# Substitutions in a nanobody against a Sphingobacterium cAMP-binding domain

The starting design was a 123-residue nanobody that sat with CDR2 and CDR3 against helices and neighbouring strands of its target, a Sphingobacterium cAMP-binding domain of the kind found in CRP or the regulatory subunits of cAMP-dependent protein kinases. All structures and binding effects described here were computed rather than observed.

Target sequence: MPYFSVMQLIVYLRTNFGLSNEVLQQIDEASTTKVYPKKEIILQPGHYSKNVYFVQEGLVRMFYPKGGKHITHYFFPEMTFAGATDSMFYDKQSIYGIEAVETSTVTRIPLSVIMKLAEDTIAVNQLIQTILVEALMGFSSRLQSLQFETAQERYQNLLTQHPGILLRAPLGDIASYLGISQQTLSVIRAQR

Starting nanobody, numbered sequentially rather than by an antibody scheme: QVQLQESGGGLVQAGDSLRLSCAASGRTFSDLVMGWFRQAPGKEREFVAASGFNTFYADSVKGRFTISRNNAKNTVYLQMNSLKPEDTAVYYCVASLYGSVFALPRPEYWAYWGQGTQVTVSS

In silico complex, binder last:
């Protein structure tokens, strides 16, 4: 287990984003931290959410229901931000759900608090920009992978991007992320 | 697969400067995030700096160390100024593909690790 503490994260944020202790305290005071057991739903599909979710510990996925199954849209490991952007920025119900893949400590942060701070604080605006650019690059890479890579290549890239994912997530969740059946994933795994 | 080649380590006096270089080679995607970790004797690996979309630093080196990058060559440099005895460590070049910039200080984020180069700063 890595020993990266919350205090080390705070120092890193101050050092690299210029976030004051006062800003960090305002975010903390508006936020709620909860431990979600494995498979616990954080956001139900069809519900509204105006929150950003920070994964402090554990592994979370965004999924959508299709044909009686939950299809993995994206995985969110430690130190990542998740959110149902359709619901966050448009007044509509999310087509996605969010759930814990393993026991996870997740901090829920109201979007309104973040956006208000961003109006008065350039450092918060820059933080949002960084998160958005990162999300864009990740989704762009995922689209390229689905369009141009074989299932074997996608599997290898997943192992590079998320070392240890096979020990943390069920094969079905991983297979749906890769756009293949669980049976196909088992064959690919056996080939190395 | 990415191979990382470090250079520029050595023995210097406190207050001196030193420049480390690291080039990524092999068959890989061109959009690597690259950076540096260090490990002093008896201590855990410690994040030093990273260069991707932006640059990021450990608090202990910000203002003294500068990371820079030649994106066309996937080469990263670490200019280390005002060196102190506590900077003595093995310095590792690191690289990864996409991920969270908030995870950069974590060793498990980084997929590729160089062999390390020794930097020794004497009093």
């Amino acid at each position: 287990m890595p020993y990266f503490s919350v205090m080390q994260l705070i120092v890193y944020l101050r050092t690299n984003f210029g976030l004051s202790n006062e800003v960090l305290q305002q975010i903390d005071e508006a936020s709620t931290t909860k431990v979600y057991p494995k498979k616990e739903i954080i956001l139900q599909p069809g519900h509204y959410s105006k929150n950003v979710y920070f994964v402090q510990e554990g592994l979370v996925r965004m999924f959508y229901p299709k044909g009686g199954k939950h299809i993995t849209h994206y995985f969110f490991p430690e130190m990542t931000f998740a959110g149902a952007t359709d619901s966050m920025f448009y007044d509509k119900q999310s087509i996605y759900g969010i759930e814990a893949v393993e026991t996870s400590t997740v901090t829920r942060i109201p979007l309104s608090v973040i956006m208000k701070l961003a109006e008065d604080t350039i450092a918060v605006n820059q933080l949002i920009q960084t998160i958005l650019v990162e999300a864009l690059m990740g989704f762009s890479s995922r689209l390229q992978s689905l369009q141009f890579e074989t299932a074997q290549e996608r599997y290898q890239n997943l192992l590079t991007q998320h070392p240890g994912i096979l020990l943390r997530a069920p094969l079905g969740d991983i297979a749906s992320y890769l756009g293949i059946s669980q049976q196909t994933l088992s064959v690919i795994r056996a080939q190395r | 697969q990415v191979q990382l080649q470090e250079s520029g380590g050595g023995l210097v006096q406190a207050g001196d400067s030193l420049r480390l270089s690291c080039a990524a080679s092999g068959r890989t995607f061109s959009d690597l995030v690259m950076g540096w970790f260090r490990q002093a004797p008896g201590k855990e690996r410690e994040f030093v700096a990273a260069s991707g979309f932006n640059t990021f630093y450990a608090d202990s080196v910000k203002g003294r160390f500068t990371i820079s990058r030649n994106n066309a060559k996937n080469t990263v440099y670490l200019q280390m100024n005002s060196l102190k005895p506590e900077d003595t460590a093995v310095y590792y070049c690191v690289a990864s593909l996409y991920g969270s910039v908030f995870a950069l200080p974590r060793p498990e984020y980084w997929a590729y690790w160089g062999q390390g180069t020794q930097v020794t700063v004497s009093s």

In CDR3, Phe102 lay among the target's Leu13, Phe17, Met79, Phe81, Leu127 and Ile131, while the backbone of Val101 hydrogen-bonded to target Tyr12 and Glu134. In CDR2, Phe53 rested on target Val133, and Phe56 covered target Tyr12, Asn16 and Phe17.

## F102L

In the F102L variant, the binder's predicted hold on the target was stronger. This CDR3 leucine kept target Leu13, Met79 and Phe81 and reached Phe54, while giving up Phe17, Leu127 and Ile131. A smaller, flexible side chain may have fitted this hydrophobic pocket more comfortably than a ring. The substitution was carried forward.

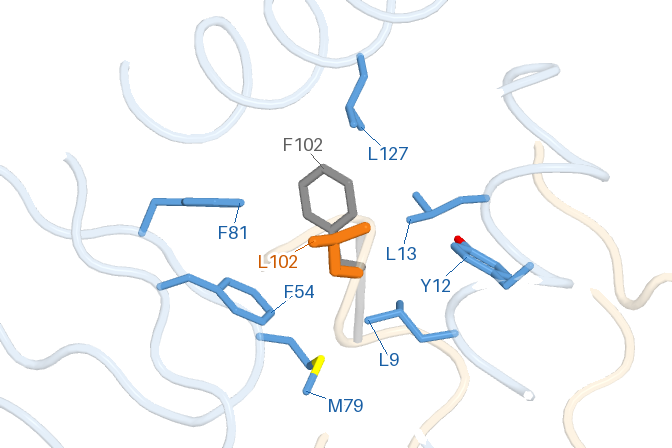
F102L near target Leu13, Phe54, Met79 and Phe81, with the old side chain gray, the new one orange and target residues blue. Dashes in these pictures mark polar contacts in a single prediction; the text counts only contacts that most of the models share.

## N54R and S100R

The variant with N54R and S100R was likely a tighter binder than the best design so far. In CDR2, Asn54 had made no steady contact, whereas Arg54 hydrogen-bonded to the backbone of target Asn16 and lay against Phe17. In CDR3, Arg100 traded the serine's bond to the target Met79 backbone for one to the Glu78 backbone, and lay along Pro77, Met79 and Thr80. Arginine's reach plausibly suited both sites, although their contributions could not be separated. Both were kept.

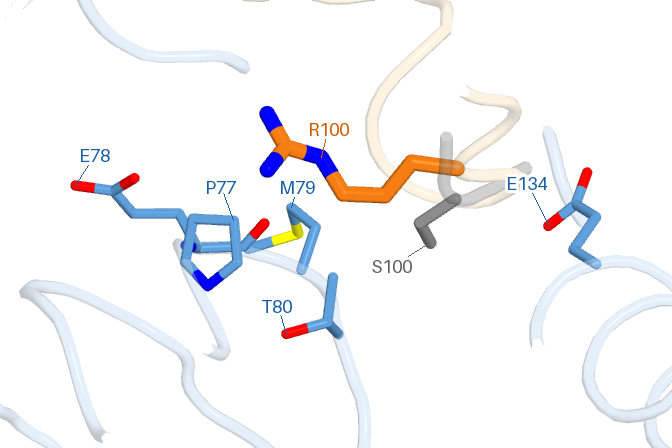
S100R beside target Pro77, Glu78, Met79 and Thr80.

## L97D and L104R

The binder with L97D and L104R was expected to bind far less avidly than the best design so far. In CDR3, Leu97 had rested on target Thr160 and Gln161, and Leu104 had grazed target Tyr12. The variant could not be placed reliably. Either new charge may have been costly to bury, and neither was retained.

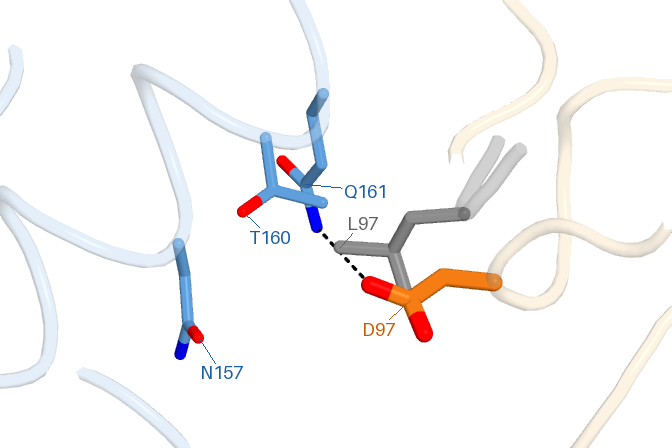
L97D near target Asn157, Thr160 and Gln161.

## L97R and L102H

When introduced together, L97R and L102H severely impaired predicted binding. No dependable binding arrangement emerged. Histidine brought a polar ring to the position facing target Leu9, Leu13, Phe54, Met79 and Phe81, a probable mismatch, but the charge replacing binder Leu97 could also have been responsible. Both were discarded.

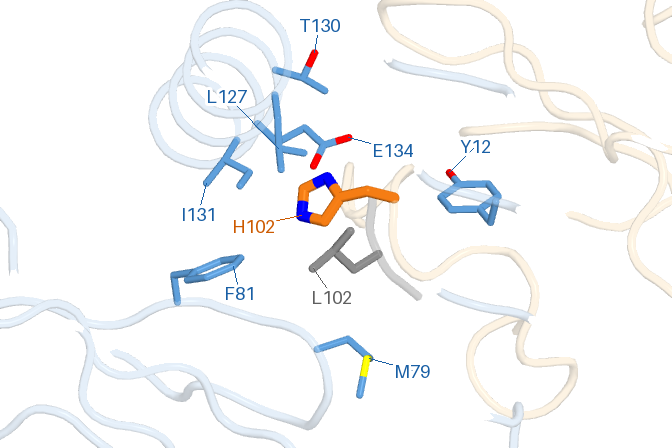
L102H, laid onto the earlier design's pose, near target Met79, Phe81 and Ile131.

## L97D and A103V

Modelling suggested that L97D with A103V greatly hindered recognition of the target. The variant's position was uncertain. Binder Ala103 had touched target Met79, where a branched valine might have been crowded, but the aspartate shared with an earlier variant was also a possible cause. The pair was dropped.

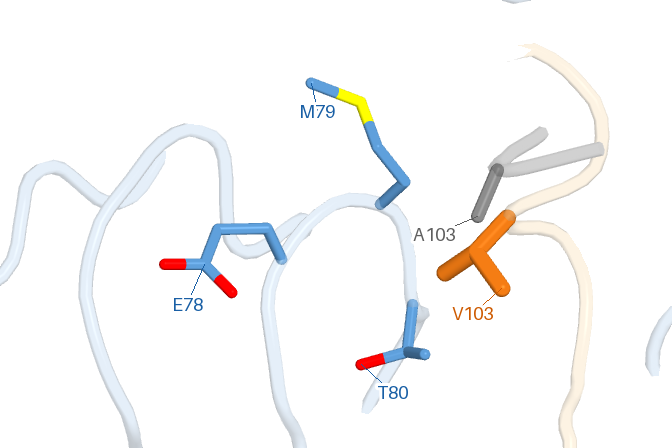
A103V beside target Glu78, Met79 and Thr80.

## Y57F

With Y57F, the binder's computed grip was essentially unchanged. This CDR2 residue hydrogen-bonded to target Asn16 through its backbone both before and after, so its hydroxyl appeared dispensable. The binder kept Tyr57.

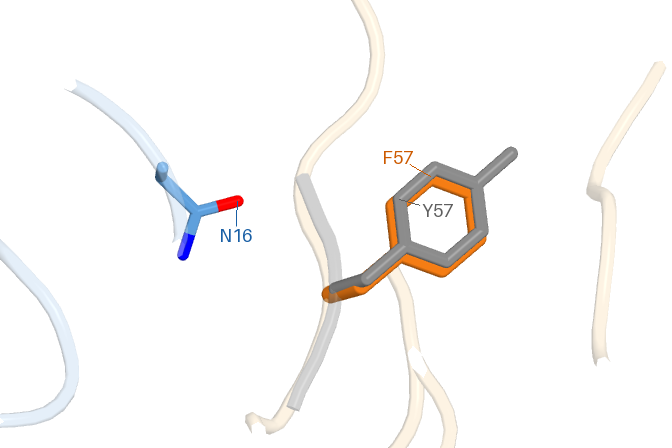
Y57F beside target Asn16.

## F53Q

The F53Q variant was likely a far looser binder than the best design so far. The CDR2 ring had covered target Thr130 and Val133, and without it no reliable complex was obtained. Polar glutamine was presumably a poor partner for this helical surface. Phe53 stayed in the binder.

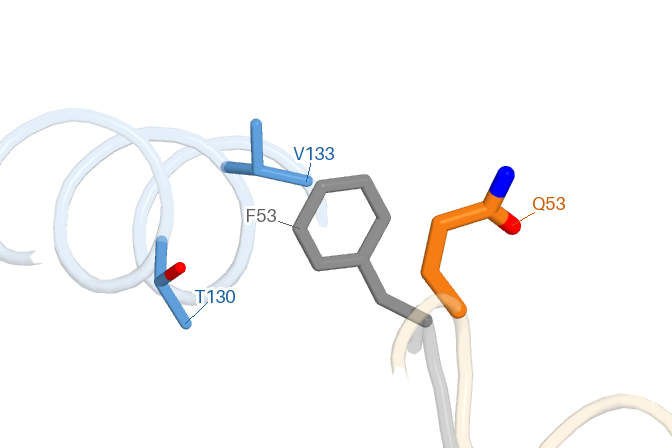
F53Q, laid onto the earlier design's pose, near target Thr130 and Val133.

## R106L

The binder with R106L was expected to bind about as avidly as the best design so far. In CDR3, Arg106 had formed a salt bridge with target Glu57 and touched Met79, whereas leucine leaned on target Phe4. The new hydrophobic contact may have offset the lost ones. The substitution was not adopted.

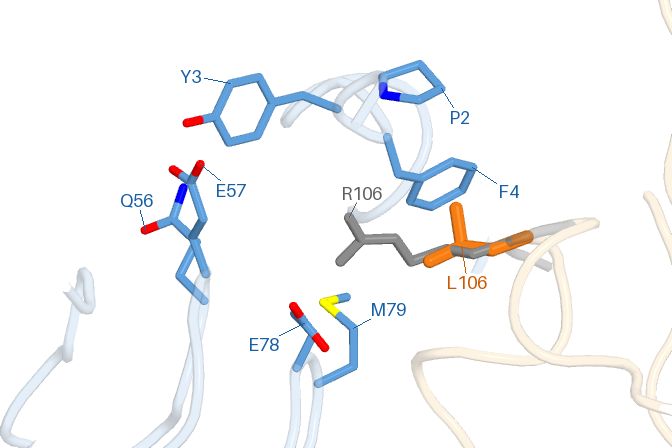
R106L near target Phe4, Glu57 and Met79.

## G99K and R100W

Introducing G99K and R100W impaired predicted binding. In CDR3, Lys99 only brushed target Glu134, as glycine had, along with Gln161. Trp100 lay on target Thr80 and Ala135 but lost the arginine's contacts with Pro77, Met79 and the Glu78 backbone. Those losses may have outweighed gains elsewhere, although the lysine could also have contributed. Neither was kept.

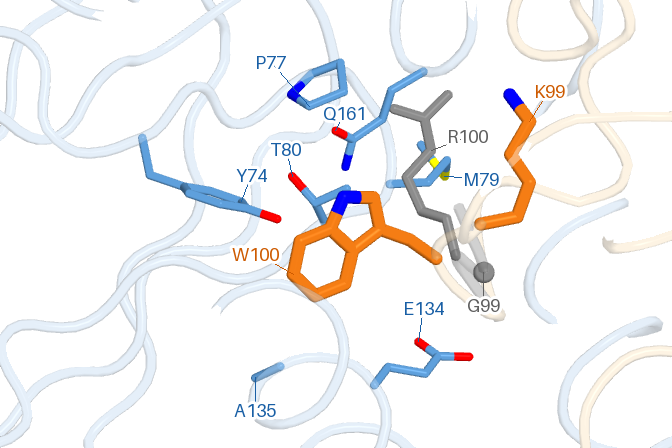
R100W and G99K near target Pro77, Thr80, Glu134 and Ala135.

## Y57W

The calculations suggested that Y57W had little effect on recognition. The binder's backbone bond to target Asn16 persisted and the larger ring found no partner, consistent with a mainly backbone role for this position. Tyrosine was again retained.

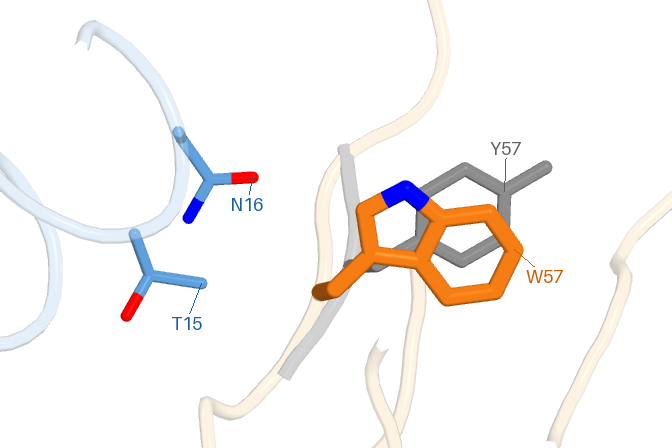
Y57W beside target Thr15 and Asn16.

## R27Q, F56S and Y57L

In the variant with R27Q, F56S and Y57L, the predicted hold was much weaker. None of the new residues made steady contact. CDR1 lost its hydrogen bond to target Asn157, while CDR2 lost both its aromatic cover over target Tyr12, Asn16 and Phe17 and its backbone bond to Asn16. Framework Phe47 also left target Tyr12. Removing the binder's Phe56 ring was a plausible cause, but it was not tested alone. All three were discarded.

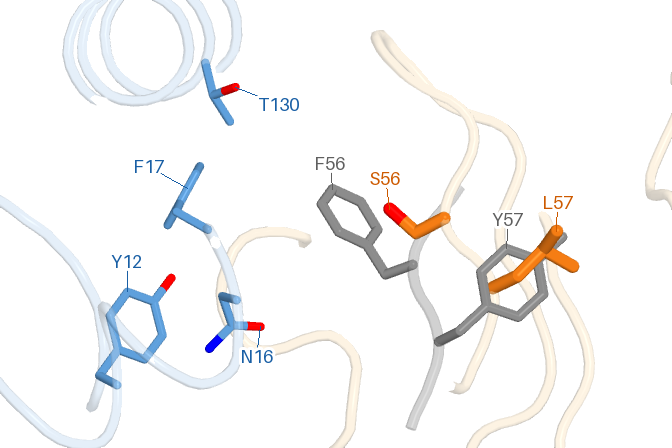
F56S and Y57L near target Tyr12, Asn16 and Phe17.

## F56L and L102I

The variant with F56L and L102I probably bound far more loosely than the best design so far. It had no well-defined placement. Both substitutions preserved hydrophobicity, which suggested that shape mattered: leucine lacked a flat face for target Tyr12 and Phe17, and isoleucine's branch near the backbone may have fitted the Met79 and Phe81 pocket poorly. Either could have been responsible, and neither was retained.

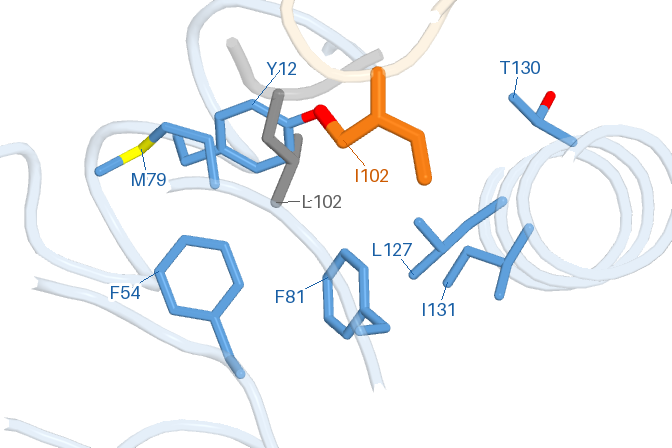
L102I near target Phe54, Met79 and Phe81.

## R106Y

The binder with R106Y was expected to bind more avidly than the best design so far. Tyrosine gave up the salt bridge to target Glu57 but hydrogen-bonded to the Ser5 backbone and rested on Leu9. Binder Tyr109 also gained contact with target Glu78 and Met79. Combining a ring with a hydrogen-bonding group may have offered more here than either arginine or leucine. R106Y was carried forward.

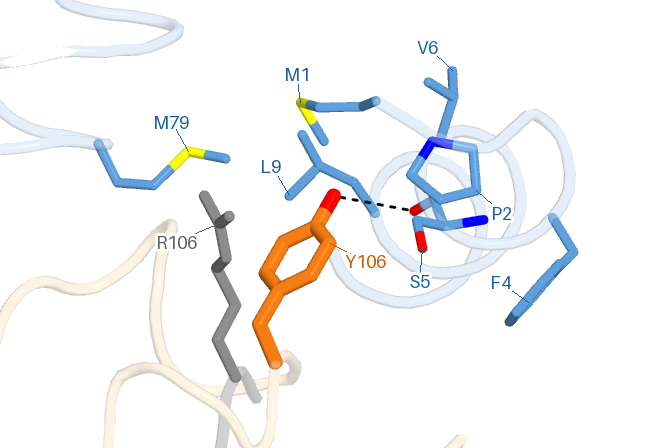
R106Y near target Phe4, Ser5 and Leu9.

## A58G and L97D

Together, A58G and L97D sharply impaired computed binding. Ala58 in CDR2 had only grazed target Thr15, while binder Leu97 had rested on target Thr160. Like the earlier variants with a charge at position 97, this one could not be confidently positioned, implicating the aspartate without isolating it. Both were dropped.

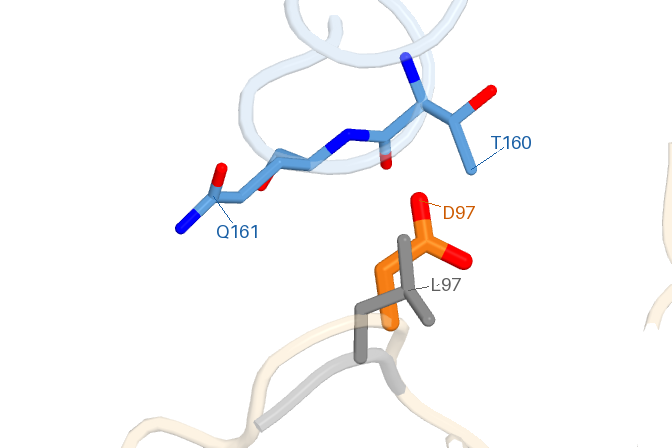
L97D, laid onto the earlier design's pose, near target Thr160 and Gln161.

## A58G, L97Y and Y98R

Modelling suggested that A58G, L97Y and Y98R together enhanced recognition. Gly58 still only grazed target Thr15, and Tyr97 preserved the contact with Thr160. In CDR3, Arg98 gave up the tyrosine's bond to target Ser141, kept contact with Gln161 and hydrogen-bonded to Tyr74 and His162. Binder Arg100 also gained a salt bridge with target Glu78, although binder Asp59 lost its bond to Thr15. The new polar contacts may explain the gain, but no single substitution could be credited. All three were kept.

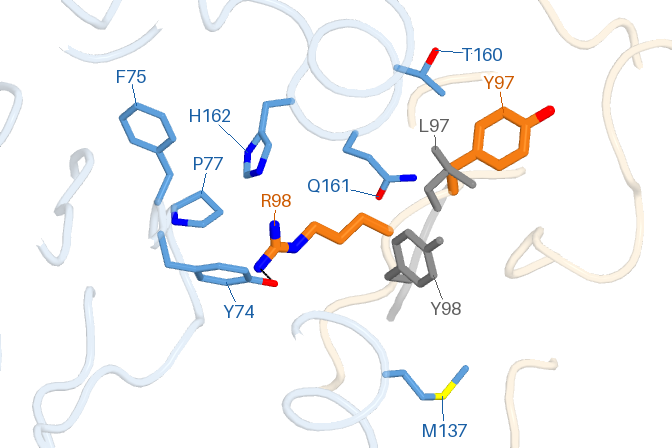
Y98R and L97Y near target Tyr74, Thr160, Gln161 and His162.

## R100F

In the R100F variant, the predicted hold on the target was far weaker. Arginine had lain along target Pro77 and Thr80 and engaged both the backbone and the carboxylate of Glu78. Phenylalanine could form neither bond, and no trustworthy complex resulted. As with the tryptophan variant, a ring appeared unable to replace these interactions. The binder kept Arg100.

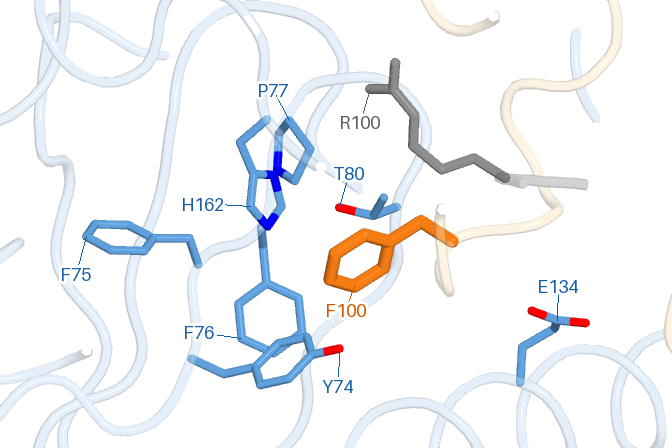
R100F near target Pro77 and Thr80.

## Final design and target preferences

The best design overall carried N54R, A58G, L97Y, Y98R, S100R, F102L and R106Y. It had a confidently modelled interface and was predicted to bind far better than the starting design.

Final sequence: QVQLQESGGGLVQAGDSLRLSCAASGRTFSDLVMGWFRQAPGKEREFVAASGFRTFYGDSVKGRFTISRNNAKNTVYLQMNSLKPEDTAVYYCVASYRGRVLALPYPEYWAYWGQGTQVTVSS

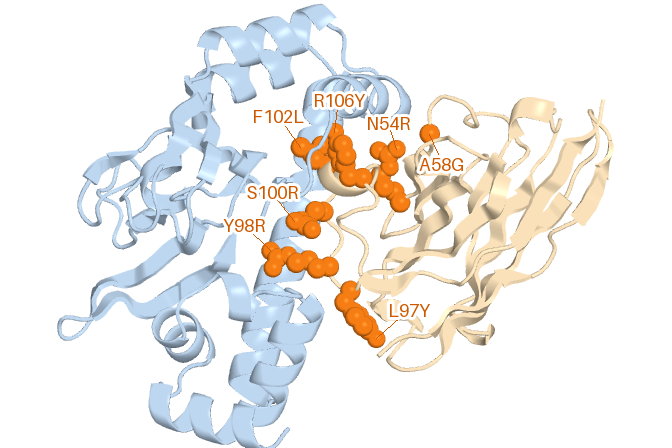
The final complex, with the target pale blue, the binder pale orange and side chains that differ from the start as orange spheres.

The predictions favored a hydrophobic core, with binder Leu102 in the pocket formed by target Leu9, Phe54, Met79 and Phe81, Phe53 on target Thr130 and Val133, and Phe56 over target Tyr12 and Phe17. Around it, they favored side chains that both pack and hydrogen-bond: Arg100 at target Glu78, Tyr106 near the target's N terminus and, with support only from combined substitutions, Arg54 at target Asn16 and Arg98 at target Tyr74 and His162. Binder position 97 accommodated leucine or tyrosine against target Thr160, and position 57 accepted each aromatic residue tried.

They most clearly disfavored glutamine at binder position 53 and phenylalanine at 100. Judging from combined substitutions only, they also argued against a charge at 97, tryptophan at 100, loss of the ring at 56, and histidine or isoleucine at 102.